Our target is a carboxymuconolactone decarboxylase-like domain-containing protein from Lentisphaerota.

Target sequence: MKNKTAKSCVATSDVIELVAIGASIASNCEPCFKYHFTQARKLGVSNEDIAKAVATAEMVKNAPDREIKKLARKYLGDVKVEKIVMTPCCFSSKSSGCCK

Starting minibinder: MEEIIIEFGKEMGNPQAEKLAKEVAKEIKGENNPKVVLAAIGALGVVAIEDGLPKEQQKKAQKAVEKAIKKVAKKMES

Backbone model:
Amino acid sequence: MKNKTAKSCVATSDVIELVAIGASIASNCEPCFKYHFTQARKLGVSNEDIAKAVATAEMVKNAPDREIKKLARKYLGDVKVEKIVMTPCCFSSKSSGCCK
Amino acid sequence: MEEIIIEFGKEMGNPQAEKLAKEVAKEIKGENNPKVVLAAIGALGVVAIEDGLPKEQQKKAQKAVEKAIKKVAKKMES
């Protein structure tokens, strides 16, 4: 083993990079993701593992959205919404145009 | 590994964060890949720690993140 304690610290460093990748996805921080993805690859984390980490972070990131949607269904019951045709073209804009 | 996520949610001291962590733990039930769990902790930290929380609660949540990371990292070393 060429690197002793320092190599062990590097292995712990992939822990930090994976946590940071998850945080980057949840925060929509593109520079954060680019940096931490690069660091994880340098540390030998496979693309497969990073892909699994990203997918998991996306699941977590979207969980509040799923919870509020569940609440909406609970309050509304089984209201069928096949297609909502919404054209919010004009808000209360003073000008002559729509969506100004 | 889901038990680490559940404990993390409880330690954040925010009922909505605890509920969210329980849902995430349910989604990762049976997952043995610590790399996936680490990403979940990072993402939960972001979604559970709101800027509007009192600083005391923010610090409590940050400590919970650190503790959860350490628990998973310890399992990776064994």
């Amino acid at each position: 083993m060429k690197n002793k304690t320092a190599k062990s610290c590097v292995a712990t460093s992939d822990v930090i990079e994976l946590v940071a990748i998850g945080a980057s996805i949840a925060s929509n921080c593109e520079p954060c993701f680019k940096y931490h993805f690069t660091q994880a690859r340098k540390l030998g984390v496979s693309n497969e593992d990073i892909a699994k980490a990203v997918a998991t972070a996306e699941m977590v990131k979207n969980a509040p959205d799923r919870e509020i949607k569940k609440l909406a269904r609970k309050y509304l019951g089984d209201v069928k919404v096949e297609k909502i045709v919404m054209t919010p073209c004009c808000f209360s804009s003073k000008s002559s145009g729509c969506c100004k | 590994m889901e038990e680490i996520i559940i404990e993390f949610g409880k330690e954040m001291g925010n009922p909505q964060a605890e509920k969210l962590a329980k849902e995430v733990a349910k989604e990762i039930k049976g997952e043995n890949n610590p790399k996936v769990v680490l990403a979940a902790i990072g993402a939960l930290g972001v979604v559970a720690i709101e800027d509007g929380l009192p600083k005391e609660q923010q610090k409590k949540a940050q400590k919970a993140v650190e503790k959860a990371i350490k628990k998973v990292a310890k399992k990776m070393e064994s």

All structures and binding changes described here were predicted by computation, not observed in an experiment.

The first variant changed the binder's leucine 20 to valine and alanine 39 to leucine. Predicted affinity was far lower than for the starting design, our baseline. Leu20 had rested on the target's Ala63 and Pro64, and Ala39 on its Ala53. The variant could not be placed reliably. Leucine may have overfilled the space at 39, though the shorter valine could also have contributed.

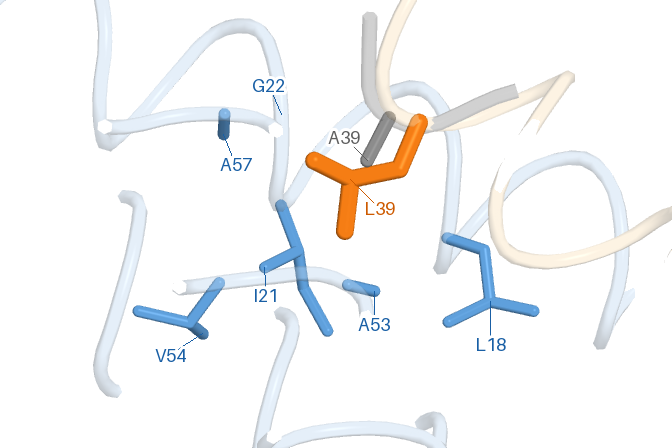
Alanine 39 to leucine near target Leu18, Ala53 and Ala57, with the old side chain gray, the new one orange and target residues blue. Each close-up shows one of several predicted models, with close polar atoms joined by dashes; the text follows the consensus of the predictions, so the two can differ.

Changing alanine 43 to glycine and glutamate 77 to phenylalanine lowered predicted affinity. Ala43 had fitted against the target's Ala57 and Val60, whereas glycine only grazed the surface. Phe77 found a new contact with target Ala11, but that apparently could not offset losing a methyl group and perhaps loosening the helix.

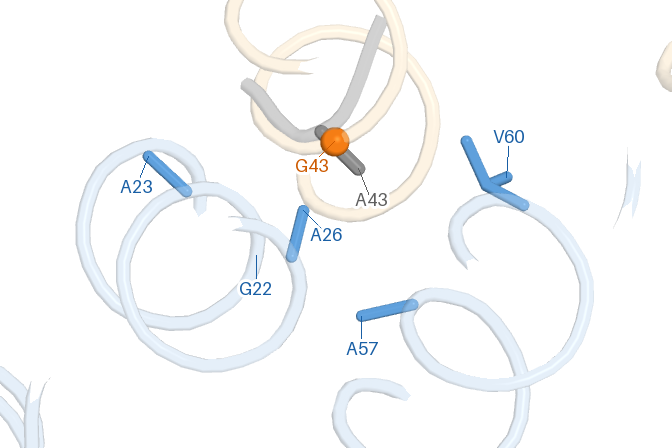
Alanine 43 to glycine beside target Ala57 and Val60.

With leucine 38 to phenylalanine and glycine 42 to lysine, predicted affinity was much lower. Leu38 had nestled among the target's Val15, Leu18 and Val19, while Gly42 skimmed its Val19, Gly22 and Ala23. No dependable complex emerged, plausibly because a long, charged lysine had neither room nor a partner there.

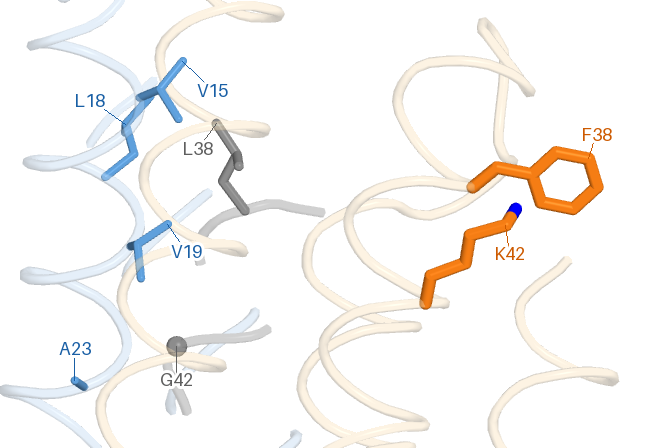
Leucine 38 to phenylalanine and glycine 42 to lysine, overlaid on the baseline pose near target Val15, Leu18, Val19 and Ala23.

Glutamate 23 to arginine came with alanine 43 to proline, and predicted affinity fell sharply. Arginine might have relieved the repulsion between binder Glu23 and target Glu67, but the binding geometry was too uncertain to tell. Proline lacks the backbone hydrogen that a helix needs and probably disturbed the binder's third helix where it met target Ala57 and Val60.

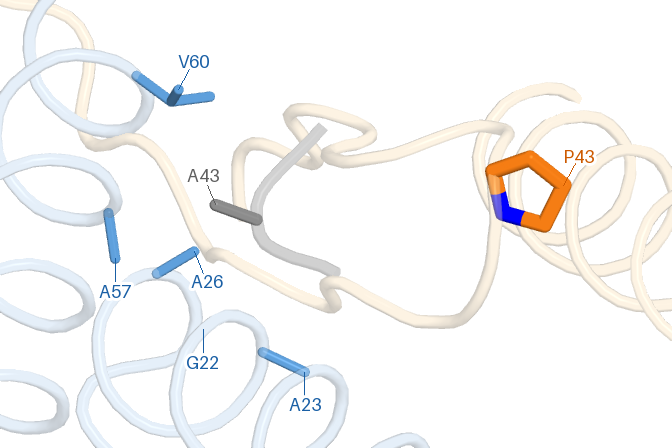
Alanine 43 to proline, overlaid on the baseline pose near target Ala57 and Val60.

Lysine 19 to glutamate and leucine 20 to isoleucine left predicted affinity about the same, so the baseline stayed. Position 19 lost its salt bridge to target Glu67, and Ile20 held the target's Pro64 but not its Ala63. This suggested that neither lost contact was essential.

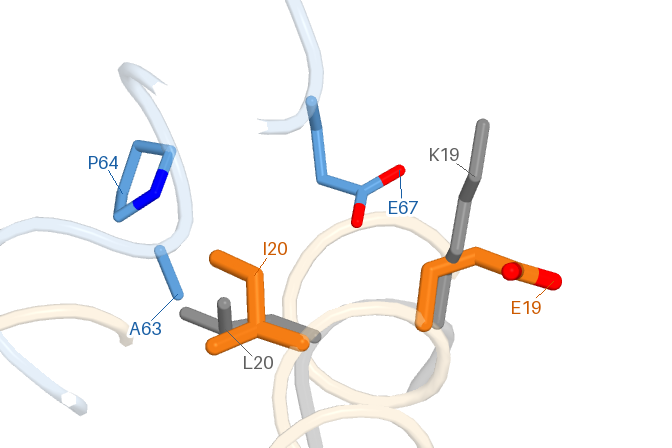
Lysine 19 to glutamate and leucine 20 to isoleucine beside target Ala63, Pro64 and Glu67.

Pairing alanine 43 to glycine with alanine 73 to glutamate gave lower predicted affinity. Glu73 made fuller contact with target Val15, but Gly43 again gave up the fit against target Ala57 and Val60. The repeated loss pointed toward the glycine, although it was never tested alone.

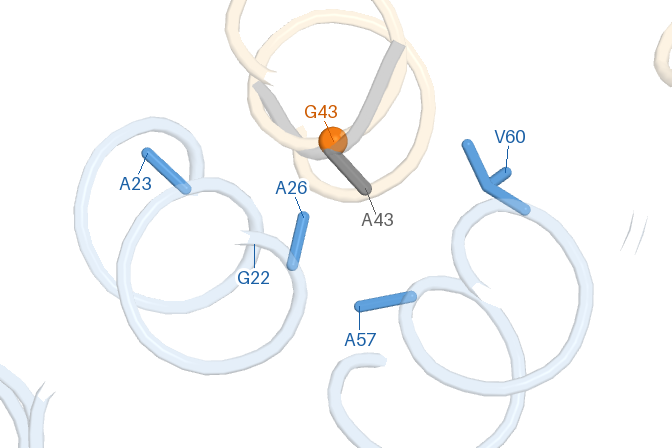
Alanine 43 to glycine among target Gly22, Ala23, Ala26, Ala57 and Val60.

For valine 24 to leucine with isoleucine 28 to leucine, predicted affinity was lower. Leu24 still met target Val60 and Leu28 still brushed target Thr56, but both lost target Met59. New contacts from binder Ala43 to target Gly22 and binder Val47 to target Val60 did not compensate. Shape seemed to matter even among similar hydrophobic side chains.

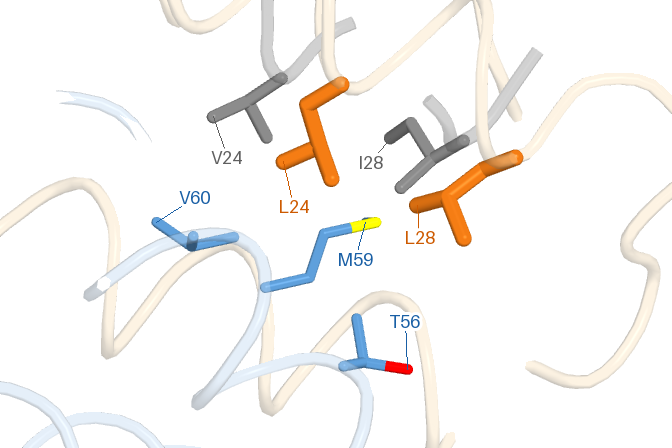
Valine 24 to leucine and isoleucine 28 to leucine near target Thr56, Met59 and Val60.

Substituting isoleucine 28 to alanine and alanine 73 to glycine made predicted affinity far lower. Only glancing contacts disappeared, with target Thr56 and Met59 at position 28 and target Val15 at 73. These hardly explained so large a drop; the binder's own helices may have been destabilized.

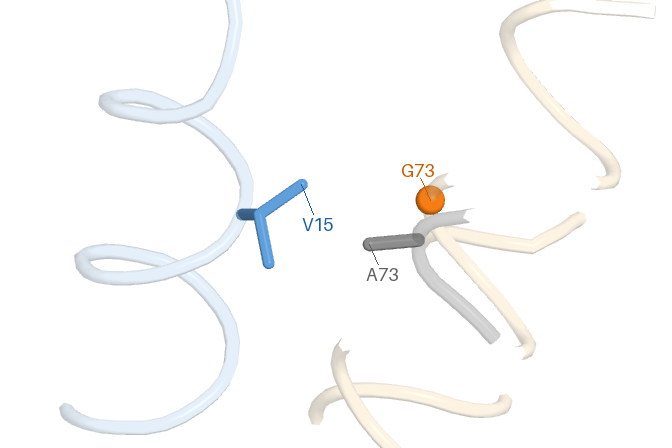
Alanine 73 to glycine beside target Val15.

Next came glycine 42 to serine and valine 47 to phenylalanine. Predicted affinity was much lower, with no trustworthy bound arrangement. Gly42 had lain near the target's Gly22 and Ala23, and Val47 had lightly touched its Ala26, Val60 and Lys61. Either enlargement could have held the helices apart, since a light contact need not mean spare room.

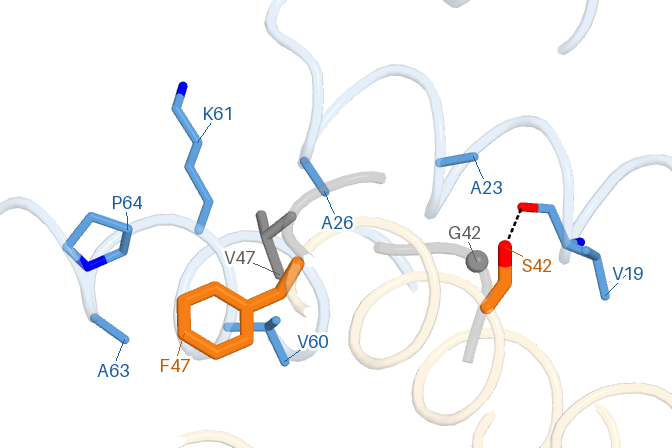
Glycine 42 to serine and valine 47 to phenylalanine near target Val19, Ala23, Ala26 and Val60.

A variant carrying valine 24 to lysine and glutamate 77 to aspartate had far lower predicted affinity. Its position on the target was uncertain. Glu77 had made no lasting contact, so the likelier cause was a charge replacing Val24 against the target's hydrophobic Met59 and Val60.

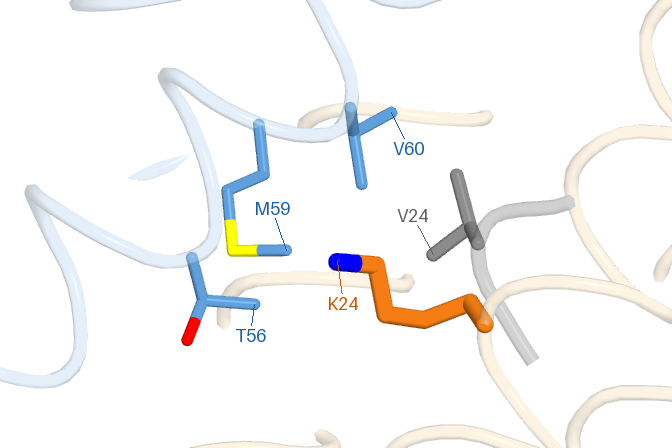
Valine 24 to lysine beside target Thr56, Met59 and Val60.

With leucine 20 to phenylalanine and lysine 35 to tyrosine, predicted affinity was higher. Phe20 retained the target's Ala63 and Pro64 and also reached its Glu67. Tyr35 gave up lysine's salt bridge to target Asp49 but still lay against the target's Leu18, Val45 and Asp49, and added packing and a hydrogen bond to its Asp14. The rings probably covered more surface at opposite ends of the interface, though their contributions could not be separated. Both substitutions were carried into the new baseline.

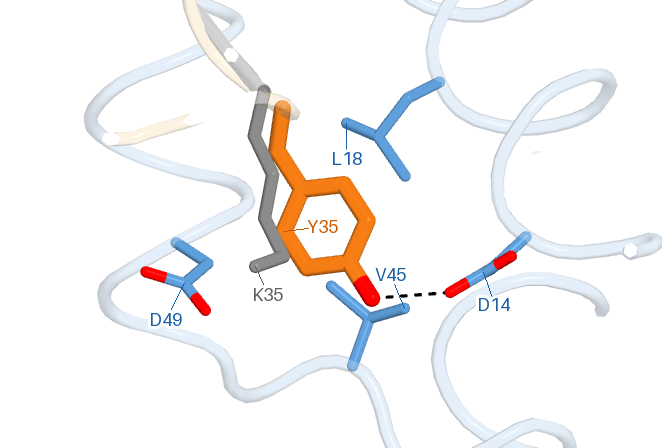
Lysine 35 to tyrosine among target Asp14, Leu18, Val45 and Asp49.

From there, tyrosine 35 to alanine and alanine 39 to arginine sent predicted affinity far lower. No reliable complex was modelled. Alanine removed the ring and the hydroxyl that had engaged target Asp14, while arginine presumably forced bulk and charge against target Ala53.

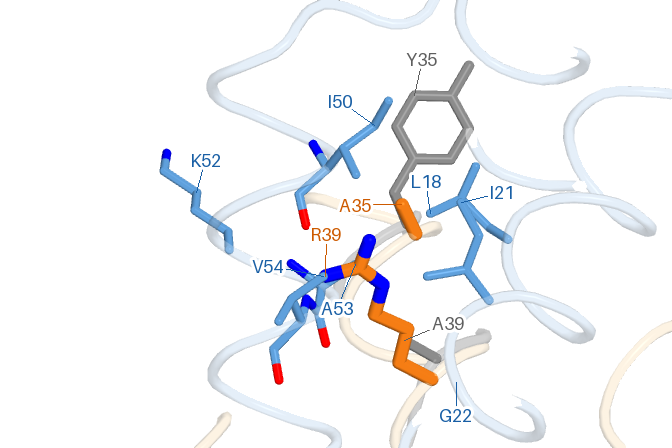
Tyrosine 35 to alanine and alanine 39 to arginine, overlaid on the baseline pose near target Leu18, Lys52 and Ala53.

Leucine 38 to glycine together with methionine 76 to glutamate lowered predicted affinity. Gly38 merely brushed the target's Leu18 and Val19, and both positions lost its Val15. Binder Tyr35 picked up contact with that valine, apparently too little to replace the missing hydrophobic cover.

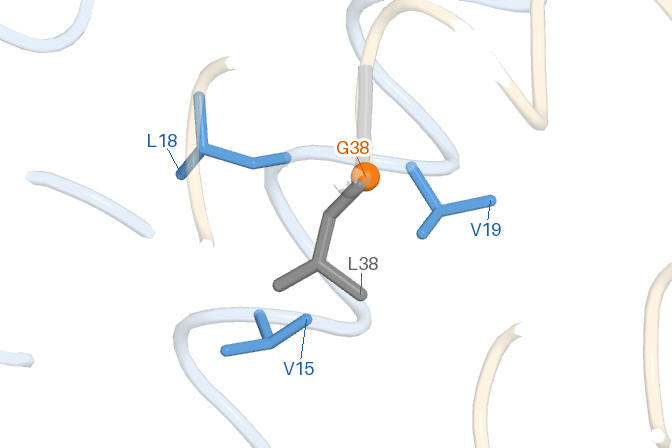
Leucine 38 to glycine beside target Val15, Leu18 and Val19.

After alanine 39 to threonine and methionine 76 to isoleucine, predicted affinity was much lower. Thr39 still met target Ala53, Ile76 scarcely reached target Val15, and binder Ala43 gained target Gly22. These modest shifts did not explain the size of the loss. Both new side chains branch near the backbone, which may have strained the helices or their fit.

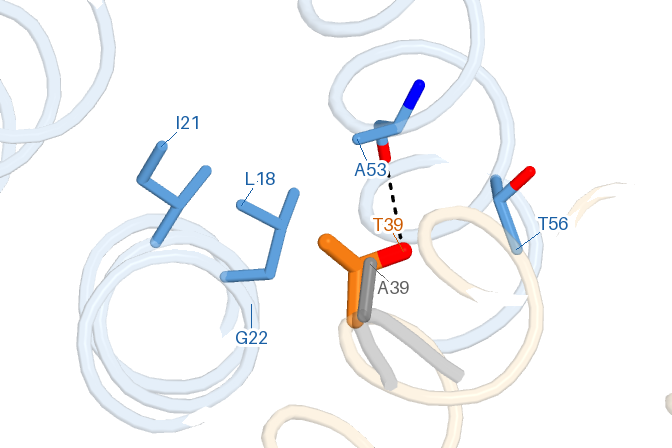
Alanine 39 to threonine near target Leu18, Ala53 and Thr56.

Alanine 40 to histidine and glutamate 77 to tyrosine produced far lower predicted affinity. In this baseline Ala40 had grazed target Thr56 and Val60, and Glu77 had leaned on target Cys9. The variant had no well-defined placement; crowding by histidine was plausible, but tyrosine could not be excluded.

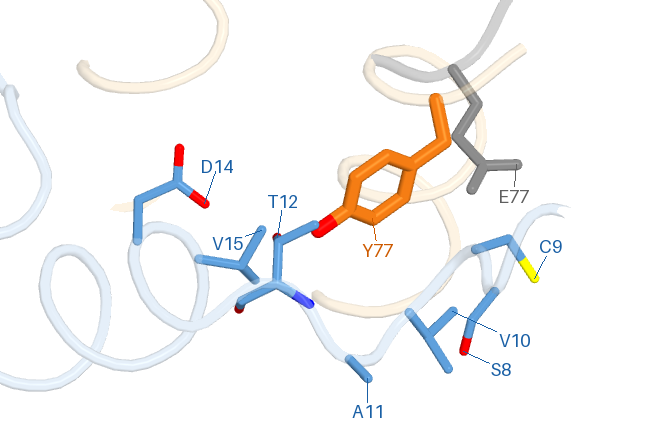
Glutamate 77 to tyrosine, overlaid on the baseline pose near target Cys9, Val10 and Ala11.

Combining leucine 38 to phenylalanine with alanine 73 to valine gave lower predicted affinity. Phe38 reached the same target residues as leucine, Val15, Leu18 and Val19. Position 73 traded packing against target Val10 for faint contacts with target Ser8 and Val15, and binder Met76 lost its hold on that Val15. Because the ring could be accommodated here, Lys42 looked the likelier source of the earlier disruption.

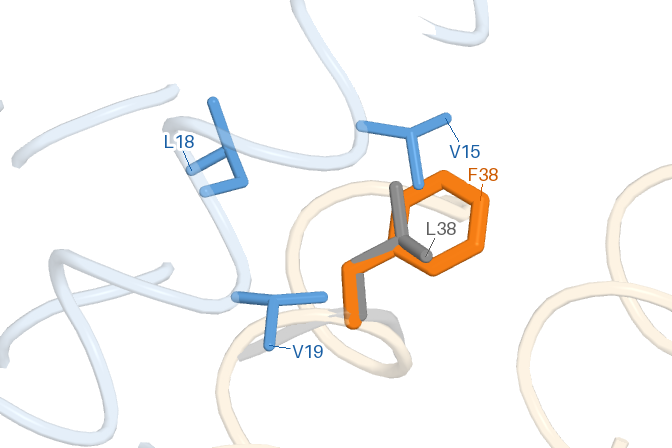
Leucine 38 to phenylalanine among target Val15, Leu18 and Val19.

With alanine 39 to isoleucine and leucine 44 to phenylalanine, predicted affinity dropped steeply. The original residues had sat against target Ala53 and Val60, respectively, and their larger replacements yielded no credible complex. Every enlargement at 39 had accompanied a large loss, suggesting a tight space, although each came with a second substitution.

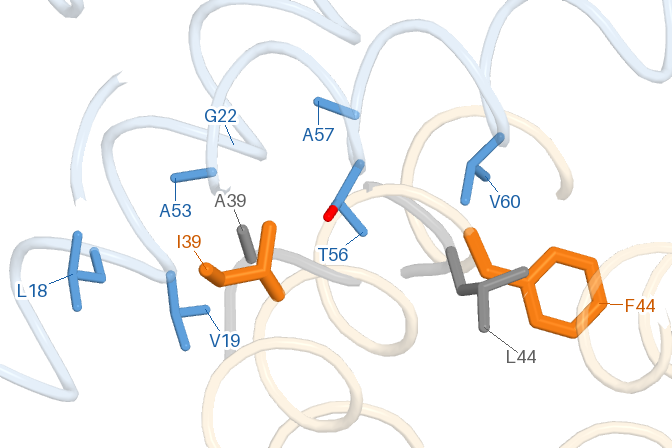
Alanine 39 to isoleucine and leucine 44 to phenylalanine near target Ala53, Thr56 and Val60.

Aspartate 51 to glutamine and proline 54 to serine gave higher predicted affinity, and both were kept. Neither original residue had steadily touched the target. Gln51 now just reached target Pro64, Ser54 stayed clear in its loop, and binder Val47 settled against target Val60. The contacts explained this only partly; removing a charge or freeing the loop may have helped the third helix seat itself.

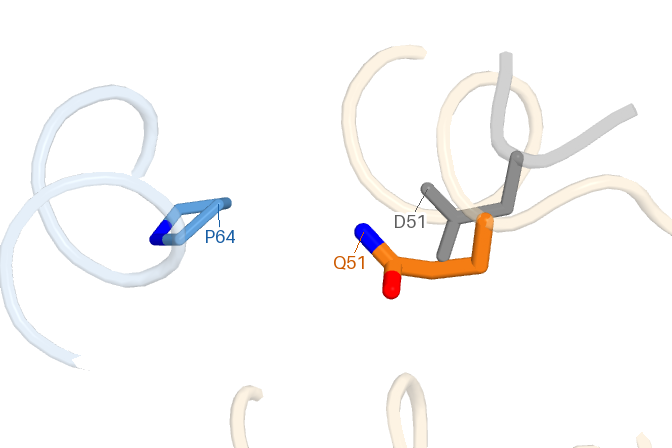
Aspartate 51 to glutamine beside target Pro64.

That variant, carrying Phe20, Tyr35, Gln51 and Ser54, was the best overall, with a confidently modelled interface and far higher predicted affinity than the start.

Final sequence: MEEIIIEFGKEMGNPQAEKFAKEVAKEIKGENNPYVVLAAIGALGVVAIEQGLSKEQQKKAQKAVEKAIKKVAKKMES

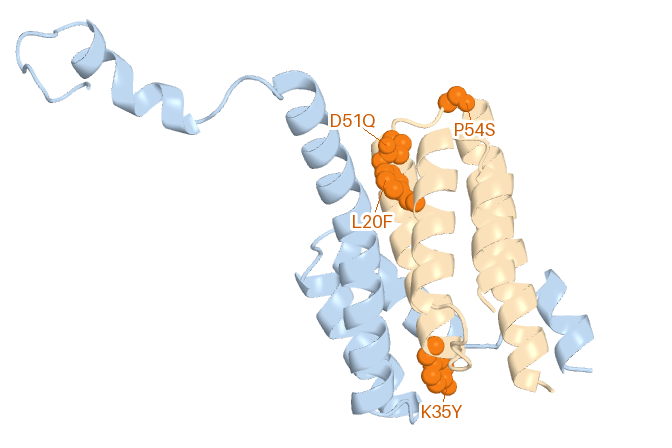
The final complex, with the target pale blue, the binder pale orange and side chains that differ from the start as orange spheres.

So what did this target want? The predictions favored a closely fitting third helix in the binder, with small residues at its center: Ala39 against target Ala53, Ala43 against target Ala57 and Val60, and Ala40 and Gly42 alongside. Around them they favored hydrophobic cover, with Leu38, Ile69 and Met76 on the target's patch of Val15, Leu18 and Val19, and Val24, Leu44 and Val47 around its Val60. Toward the ends they preferred the aromatic pair of Phe20, by target Pro64, and Tyr35, hydrogen bonded to target Asp14, along with the pairing of Gln51 and Ser54. Individual salt bridges seemed dispensable. As far as paired substitutions could show, the predictions argued against bulk or charge in the tight center, new glycines or prolines in the helices, and stripping away the surrounding hydrophobic side chains.